The binder covers a largely nonpolar surface of Natterin-4 from Zophobas morio, made of short strands and the loops around them. It is a 94-residue minibinder that meets this surface mainly with its second and third helices. None of these designs has been made or assayed, and all structures and binding effects are computed.

Target sequence: MAGNTPFYWTNSCVADKTVPPMAVPMGFDHQGHPIYVGRAHFNNELTPAHVVPAKRLAYVPHNGKEHCVENYQLLCINLKWVSAHGGKVPPGAVQAGHNKDGSPLYVGRVCHGGSWIIGKIHPKFSVCYFPCQGKELTANSYEALVCQM

Starting binder: SLMKIVKKLEKAGQKLANGGLKKPLKKYLKEVVKFLLEIIKKKKKSKLEIKSAILKAEMMKEAVEYMAKKNPYRKEVIKILDKLIKELEKELKQ

Here is the predicted structure of the unmutated complex.
């Protein structure tokens, strides 16, 4: 069902402190800075990114590590977060992109240490990966972003 | 009217900010009110713009609900946001 999604991706970068007007944060960090859903190309994958424009920070989880990225796309018109587990996603889950082998990556978030962190739901490996303090961590339970309800 | 509700939100938001609110969250609330005012002033609003306004109001409600728990104006702001969301949803259906 290509072409009629209720959301879209818009190019941005850490050098731009401004956020597209149609972007909506998914949450706030403990200091009150808005957190946005992004995606970025990294090492031949297109993956969800944890983006905090007010701090000029954007992170992706990859191969055991948290990686800074400078260029990303921001999700405009977020819809709903739905509980999920075991790498599974509900119908209508937002696909950010794919791993380098072509397997799909979906937008997730994990509550860790009292904060919501954007991660990549990886059905092939039955987990959600998320960046945290220099590392790529895993969660078996998470929320998936769903474009419809 | 939507303008009346957004002006009430602006006033209640200022009370909320003065009652104790983290600086980045104050900034976000001001940005949401500015966005709402800009959308409402338009003679013709797209359904996408109305949907974005609903989502921003819902996010503001979530932020106030969880990050302003001890603020005396918390309930007032949430009530105004619920009313705003309801009116925006009516406009989306038209």
């Amino acid at each position: 069902m290509a072409g009629n999604t209720p959301f879209y991706w818009t190019n941005s970068c850490v050098a731009d402190k401004t956020v597209p007007p149609m972007a909506v944060p998914m949450g706030f960090d403990h200091q009150g800075h808005p957190i946005y859903v992004g995606r970025a190309h990294f090492n031949n994958e297109l993956t969800p990114a944890h983006v905090v424009p007010a701090k000029r920070l954007a992170y992706v989880p990859h191969n055991g590590k948290e990686h800074c990225v400078e260029n990303y796309q921001l999700l405009c018109i977020n819809l709903k977060w739905v509980s999920a587990h075991g790498g599974k996603v509900p119908p209508g889950a937002v696909q950010a992109g794919h791993n380098k082998d072509g397997s799909p990556l979906y937008v997730g978030r994990v509550c860790h240490g009292g904060s919501w962190i954007i991660g990549k739901i990886h059905p092939k490996f039955s987990v959600c990966y998320f960046p945290c303090q220099g590392k790529e961590l895993t969660a078996n339970s998470y929320e998936a972003l769903v474009c419809q309800m | 009217s939507l303008m009346k509700i957004v002006k009430k939100l602006e006033k209640a938001g200022q009370k909320l900010a003065n009652g104790g609110l983290k600086k980045p969250l104050k900034k976000y609330l001001k940005e949401v009110v500015k966005f709402l005012l800009e959308i409402i002033k338009k003679k013709k609003k797209s359904k996408l713009e109305i949907k974005s306004a609903i989502l921003k109001a819902e996010m503001m409600k979530e932020a106030v609900e969880y990050m302003a728990k001890k603020n005396p104006y918390r309930k007032e702001v949430i009530k105004i946001l619920d009313k705003l969301i309801k009116e925006l949803e009516k406009e989306l259906k038209q």

Each candidate makes one swap in the template, the best design up to that point, and is compared with it.

## Candidate 1: Y28D

The binder's Tyr28, on helix 2, lies against the target's Pro25, Phe28 and Pro34. Engineered into the template, Y28D greatly loosens predicted binding. The model finds no reliable placement for the binder. Aspartate probably fails because it replaces a broad ring with a short, charged group that is costly to bury among nonpolar residues.

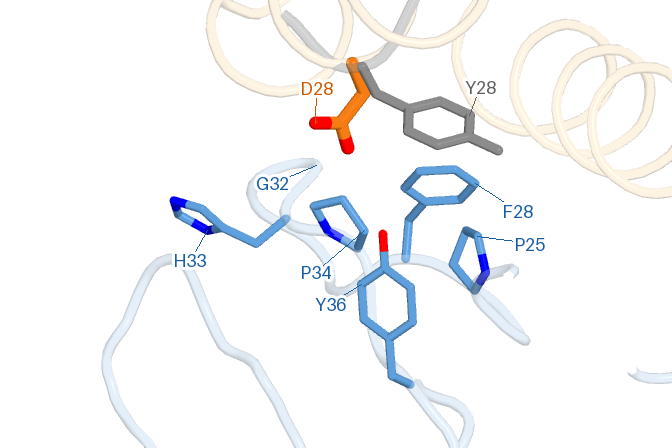
Y28D, laid onto the earlier design's pose near the target's Pro25, Phe28 and Pro34, with the old side chain gray, the new one orange and target residues blue. The close-ups each come from a single predicted structure, whose polar contacts are dashed; the text counts only contacts that most of the models share.

## Candidate 2: E49D

The binder's Glu49, on helix 3, only grazes the target's Met22. Per the model, E49D probably impairs recognition of the target. Aspartate grazes Met22 too, so the contacts do not explain the loss. Its lower helix propensity may contribute.

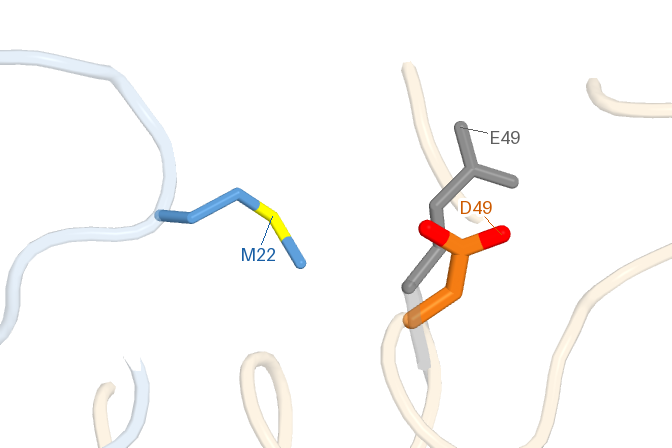
E49D beside the target's Met22.

## Candidate 3: L55A

The binder's Leu55, on helix 3, rests on the target's Val24, Ile77 and Asn78. Following L55A, computed affinity increases relative to the template, and the swap is carried forward. Alanine still touches Val24 and Asn78 but no longer reaches Ile77. Leucine may be too bulky here, with a methyl group letting the helix settle more comfortably.

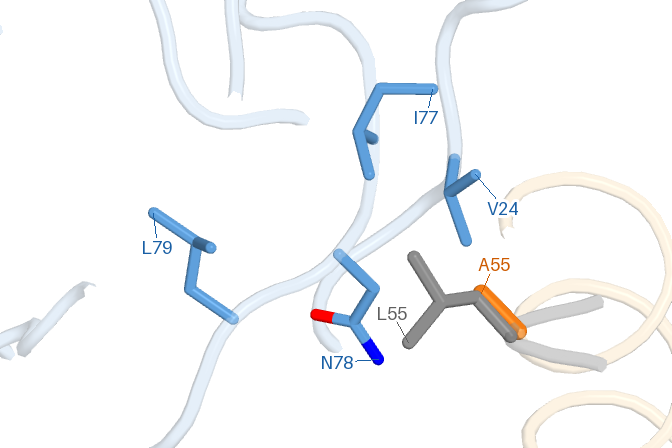
L55A with the target's Val24, Ile77 and Asn78.

## Candidate 4: Y28N

In the new template, the binder's Tyr28 touches the target's Pro25 and Phe28. After Y28N, predicted affinity is lower. Asparagine keeps Phe28 but loses Pro25, while the binder's Leu48 picks up the target's Pro6. A small polar amide seems a poor substitute for a ring on this nonpolar patch.

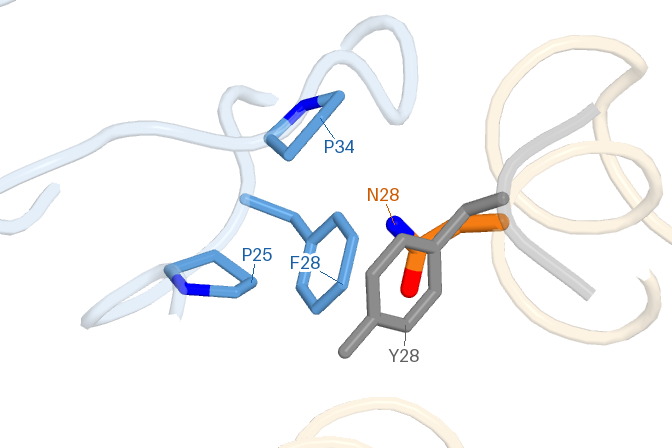
Y28N with the target's Pro25, Phe28 and Pro34.

## Candidate 5: S52L

The binder's Ser52, on helix 3, sits against the target's Met22. Built into the template, S52L loosens modelled binding. Leucine also touches Met22, which gains the binder's Leu48 as a neighbor but loses its Phe35. The larger side chain may disturb the packing around Met22, and a new salt bridge from the binder's Glu62 to the target's Arg109 does not make up the loss.

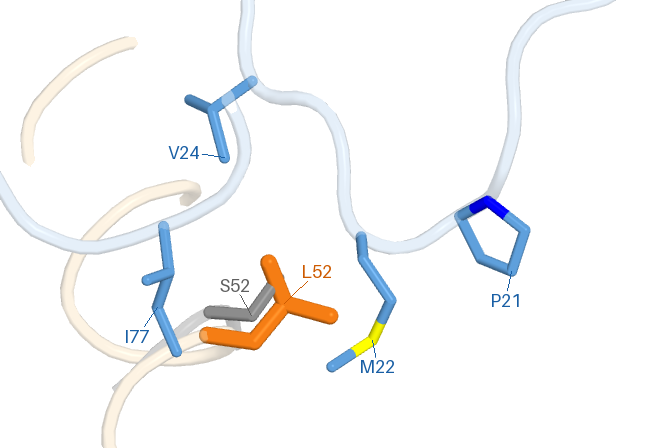
S52L with the target's Pro21, Met22 and Val24.

## Candidate 6: M59Y

The binder's Met59, on helix 3, spans the target's Pro25, Met26 and Phe28. The model suggests that M59Y probably impairs recognition. Tyrosine keeps Pro25 and Met26 but trades Phe28 for Gly27. A rigid ring may follow this stretch less well than flexible methionine does.

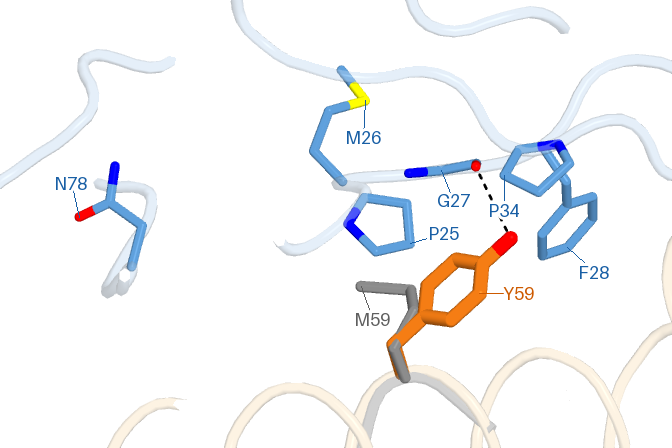
M59Y along the target's Pro25, Met26, Gly27 and Phe28.

## Candidate 7: Y28R

This swap replaces the binder's Tyr28, which packs against the target's Pro25 and Phe28. With the template as reference, predicted affinity following Y28R decreases sharply. No dependable bound arrangement emerges. Since both aspartate and arginine have this effect, the patch appears to reject charge of either sign.

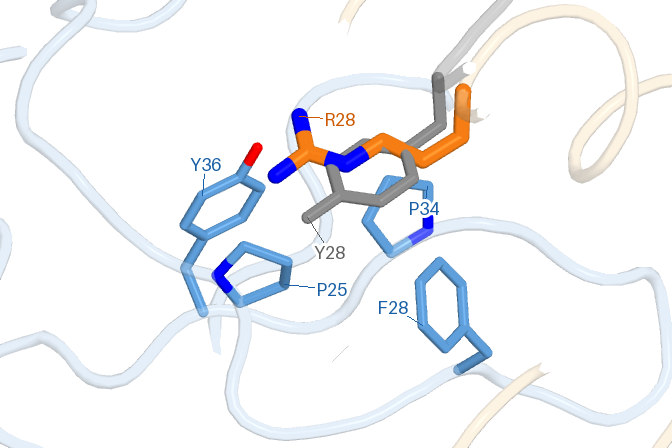
Y28R near the target's Pro25, Phe28 and Pro34.

## Candidate 8: L25G

The binder's Leu25, on helix 2, leans on the target's Phe28. After L25G, expected affinity is much lower. Glycine loses Phe28 and merely brushes the target's Gly32. Removing the side chain likely uncovers part of the aromatic ring, and glycine may also weaken the helix.

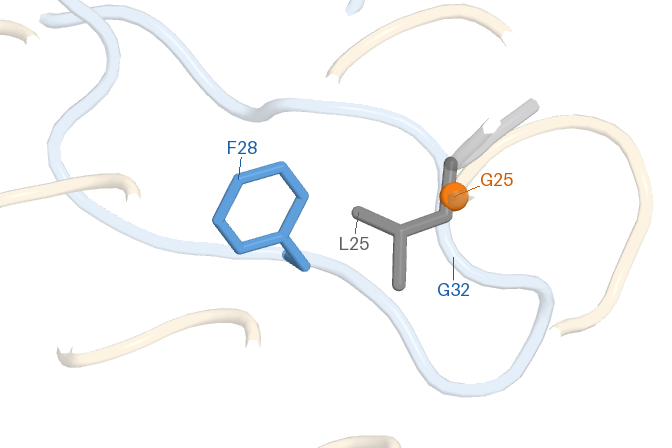
L25G with the target's Phe28 and Gly32.

## Candidate 9: K56V

The binder's Lys56, on helix 3, hydrogen-bonds to the backbone of the target's Pro21 and Ala23. Introduced into the template, K56V greatly loosens predicted binding. Valine touches the target's Val24 but makes neither bond. The loop's backbone carbonyls probably need a long donor, which a short hydrocarbon side chain cannot replace.

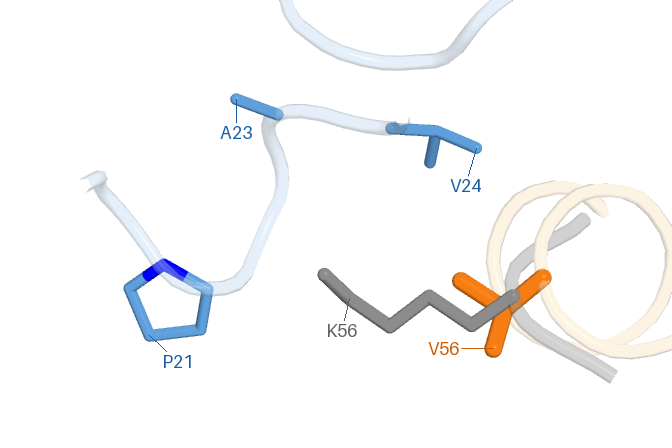
K56V with the target's Pro21, Ala23 and Val24.

## Candidate 10: M67F

The binder's Met67, on helix 3, contacts the target's Phe28 and Gly32. Per the model, M67F probably enhances recognition, and it joins L55A in the template. Phenylalanine keeps both partners, though the binder's Lys22 loses its hydrogen bond to the backbone of the target's His30. A flat ring plausibly fits better against an aromatic neighbor and the exposed backbone of a glycine.

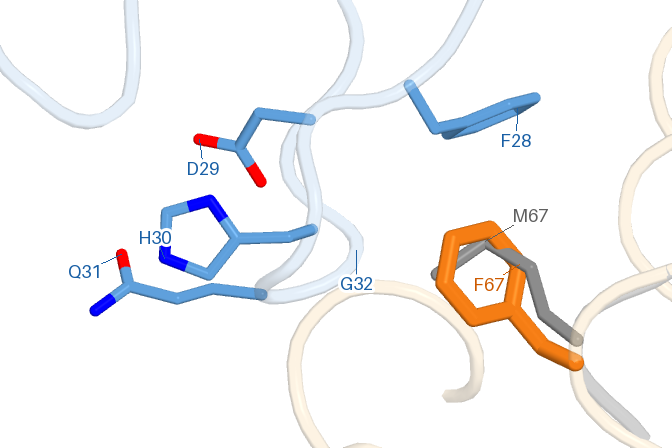
M67F with the target's Phe28 and Gly32.

## Candidate 11: Y66R

The binder's Tyr66, on helix 3, has no consistent contact with the target. Following Y66R, modelled affinity increases over the template, and this swap is kept too. Arginine hydrogen-bonds to the backbone of the target's Phe28, while the binder's Ala55 loses touch with the target's Asn78. The gain likely comes from a long, flexible donor reaching a backbone carbonyl that tyrosine left unused.

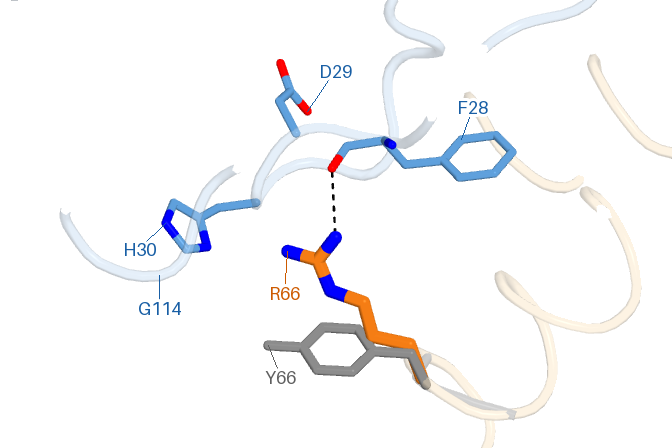
Y66R with the target's Phe28, Asp29 and His30.

## Candidate 12: M59Y

The binder's Met59 still lies across the target's Pro25, Met26 and Phe28, now in a template carrying L55A, M67F and Y66R. After M59Y, computed affinity is lower. This time tyrosine touches the whole stretch from Val24 to Phe28, so losing Phe28 cannot account for both results. The ring may simply fit less well than methionine, despite its wider reach.

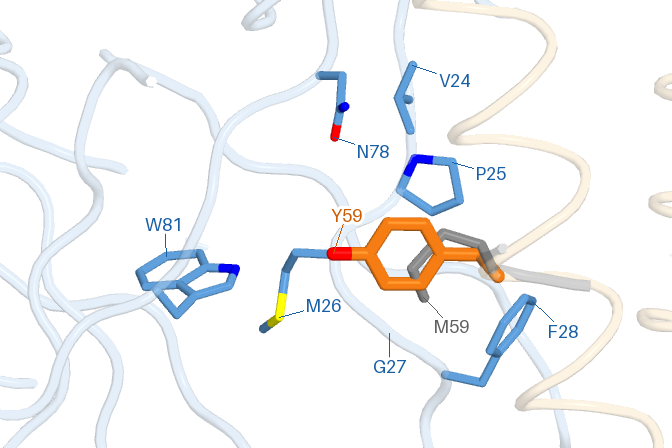
M59Y along the target's Val24, Pro25, Met26, Gly27 and Phe28.

## Candidate 13: A63G

The binder's Ala63, on helix 3, sits against the target's Phe28. Engineered into the template, A63G roughly preserves predicted binding and is not adopted. Glycine only skims Phe28, and the binder's Leu25 and Lys56 lose contact with the target's Gly32 and Val24, respectively. The alanine methyl apparently adds little by itself.

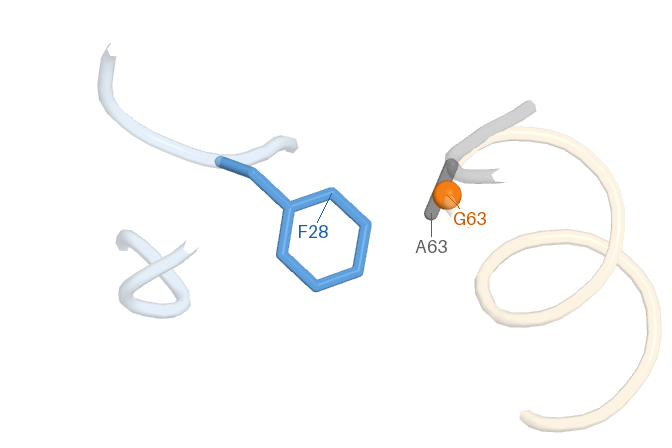
A63G beside the target's Phe28.

## Candidate 14: Y28W

In the current template, the binder's Tyr28 covers the target's Pro25, Phe28 and Pro34. According to the model, Y28W probably leaves recognition intact, and the template keeps tyrosine. Tryptophan covers the same residues. Elsewhere, the binder's Ala55 regains the target's Asn78 and its Leu25 loses the target's Gly32. A broad aromatic face seems to matter more than the tyrosine hydroxyl.

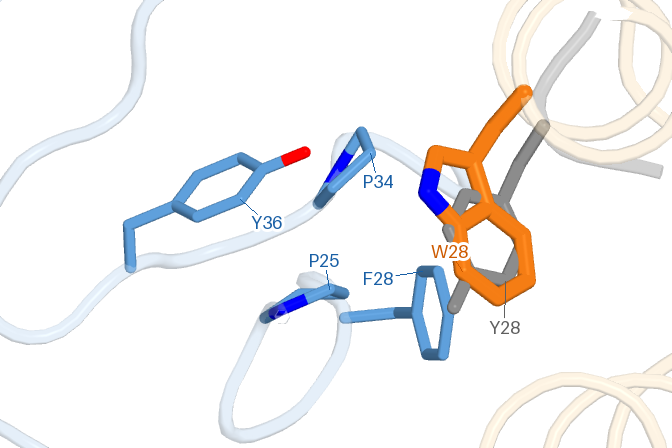
Y28W with the target's Pro25, Phe28 and Pro34.

## Candidate 15: Y28V

The binder's Tyr28 again starts out against the target's Pro25, Phe28 and Pro34. Following Y28V, predicted affinity decreases relative to the template. Valine holds Phe28 and Pro34 but, like asparagine, misses Pro25, while the binder's Ala55 regains the target's Asn78. Being nonpolar is apparently not enough without the reach of a ring.

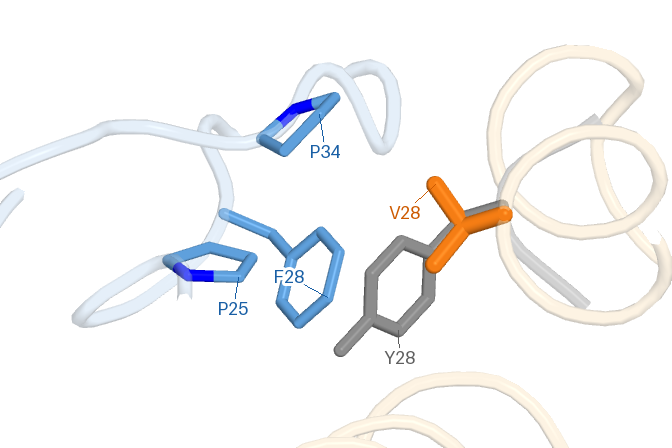
Y28V with the target's Pro25, Phe28 and Pro34.

## Candidate 16: A63K

The binder's Ala63 points its methyl group at the target's Phe28. After A63K, expected affinity is far lower. The model cannot place the binder with confidence. Given that glycine is tolerated, the likely problem is a long, charged side chain forced into a tight nonpolar space.

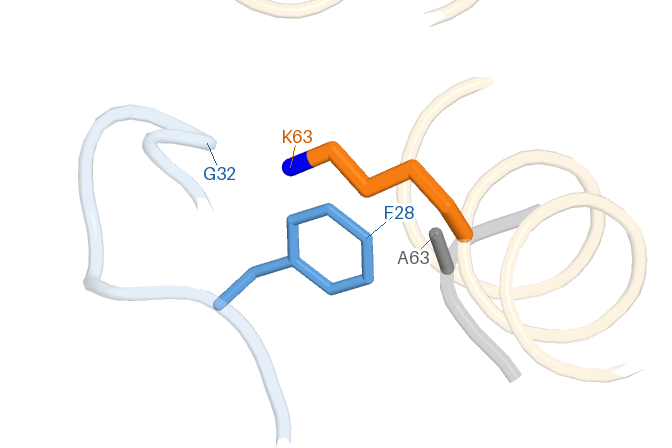
A63K near the target's Phe28 and Gly32.

## The resulting design

The best design overall is candidate 11, which carries L55A, M67F and Y66R. It is predicted to bind far better than the starting binder, with a confidently modelled interface.

Final binder: SLMKIVKKLEKAGQKLANGGLKKPLKKYLKEVVKFLLEIIKKKKKSKLEIKSAIAKAEMMKEAVERFAKKNPYRKEVIKILDKLIKELEKELKQ

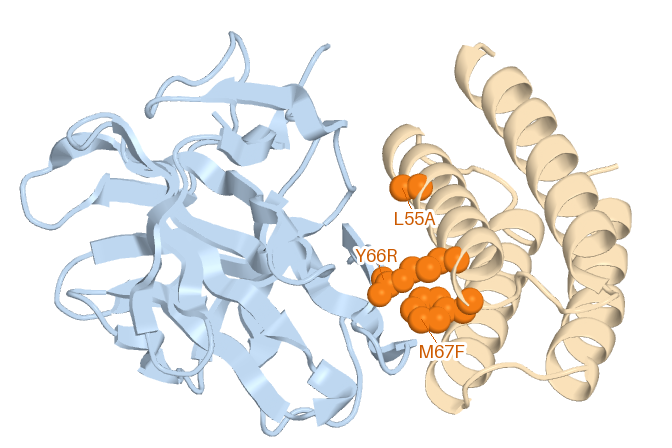
The final complex, with the target pale blue, the binder pale orange and the side chains that differ from the start shown as orange spheres.

## What this target wants

The predictions favor a binder that surrounds the target's Phe28 with nonpolar side chains. On the binder, that means leucine at 25, tyrosine or tryptophan at 28 to cover the flanking prolines as well, flexible methionine at 59 and phenylalanine at 67. They also favor long hydrogen-bond donors for the target's backbone: Lys56 for Pro21 and Ala23, and Arg66 for Phe28.

Small residues fare best in the model at several places on the binder's helix 3, with serine preferred to leucine at 52, alanine preferred to leucine at 55, and either alanine or glycine accepted at 63. Glutamate is favored over aspartate at 49, for reasons the contacts leave open.

The largest predicted losses, and the changes most worth avoiding, come from putting charge at binder position 28, placing lysine at 63, stripping the side chain from 25 or removing the donor at 56. Short side chains at 28 and tyrosine at 59 are also disfavored, and touching more of the target does not by itself improve predicted binding.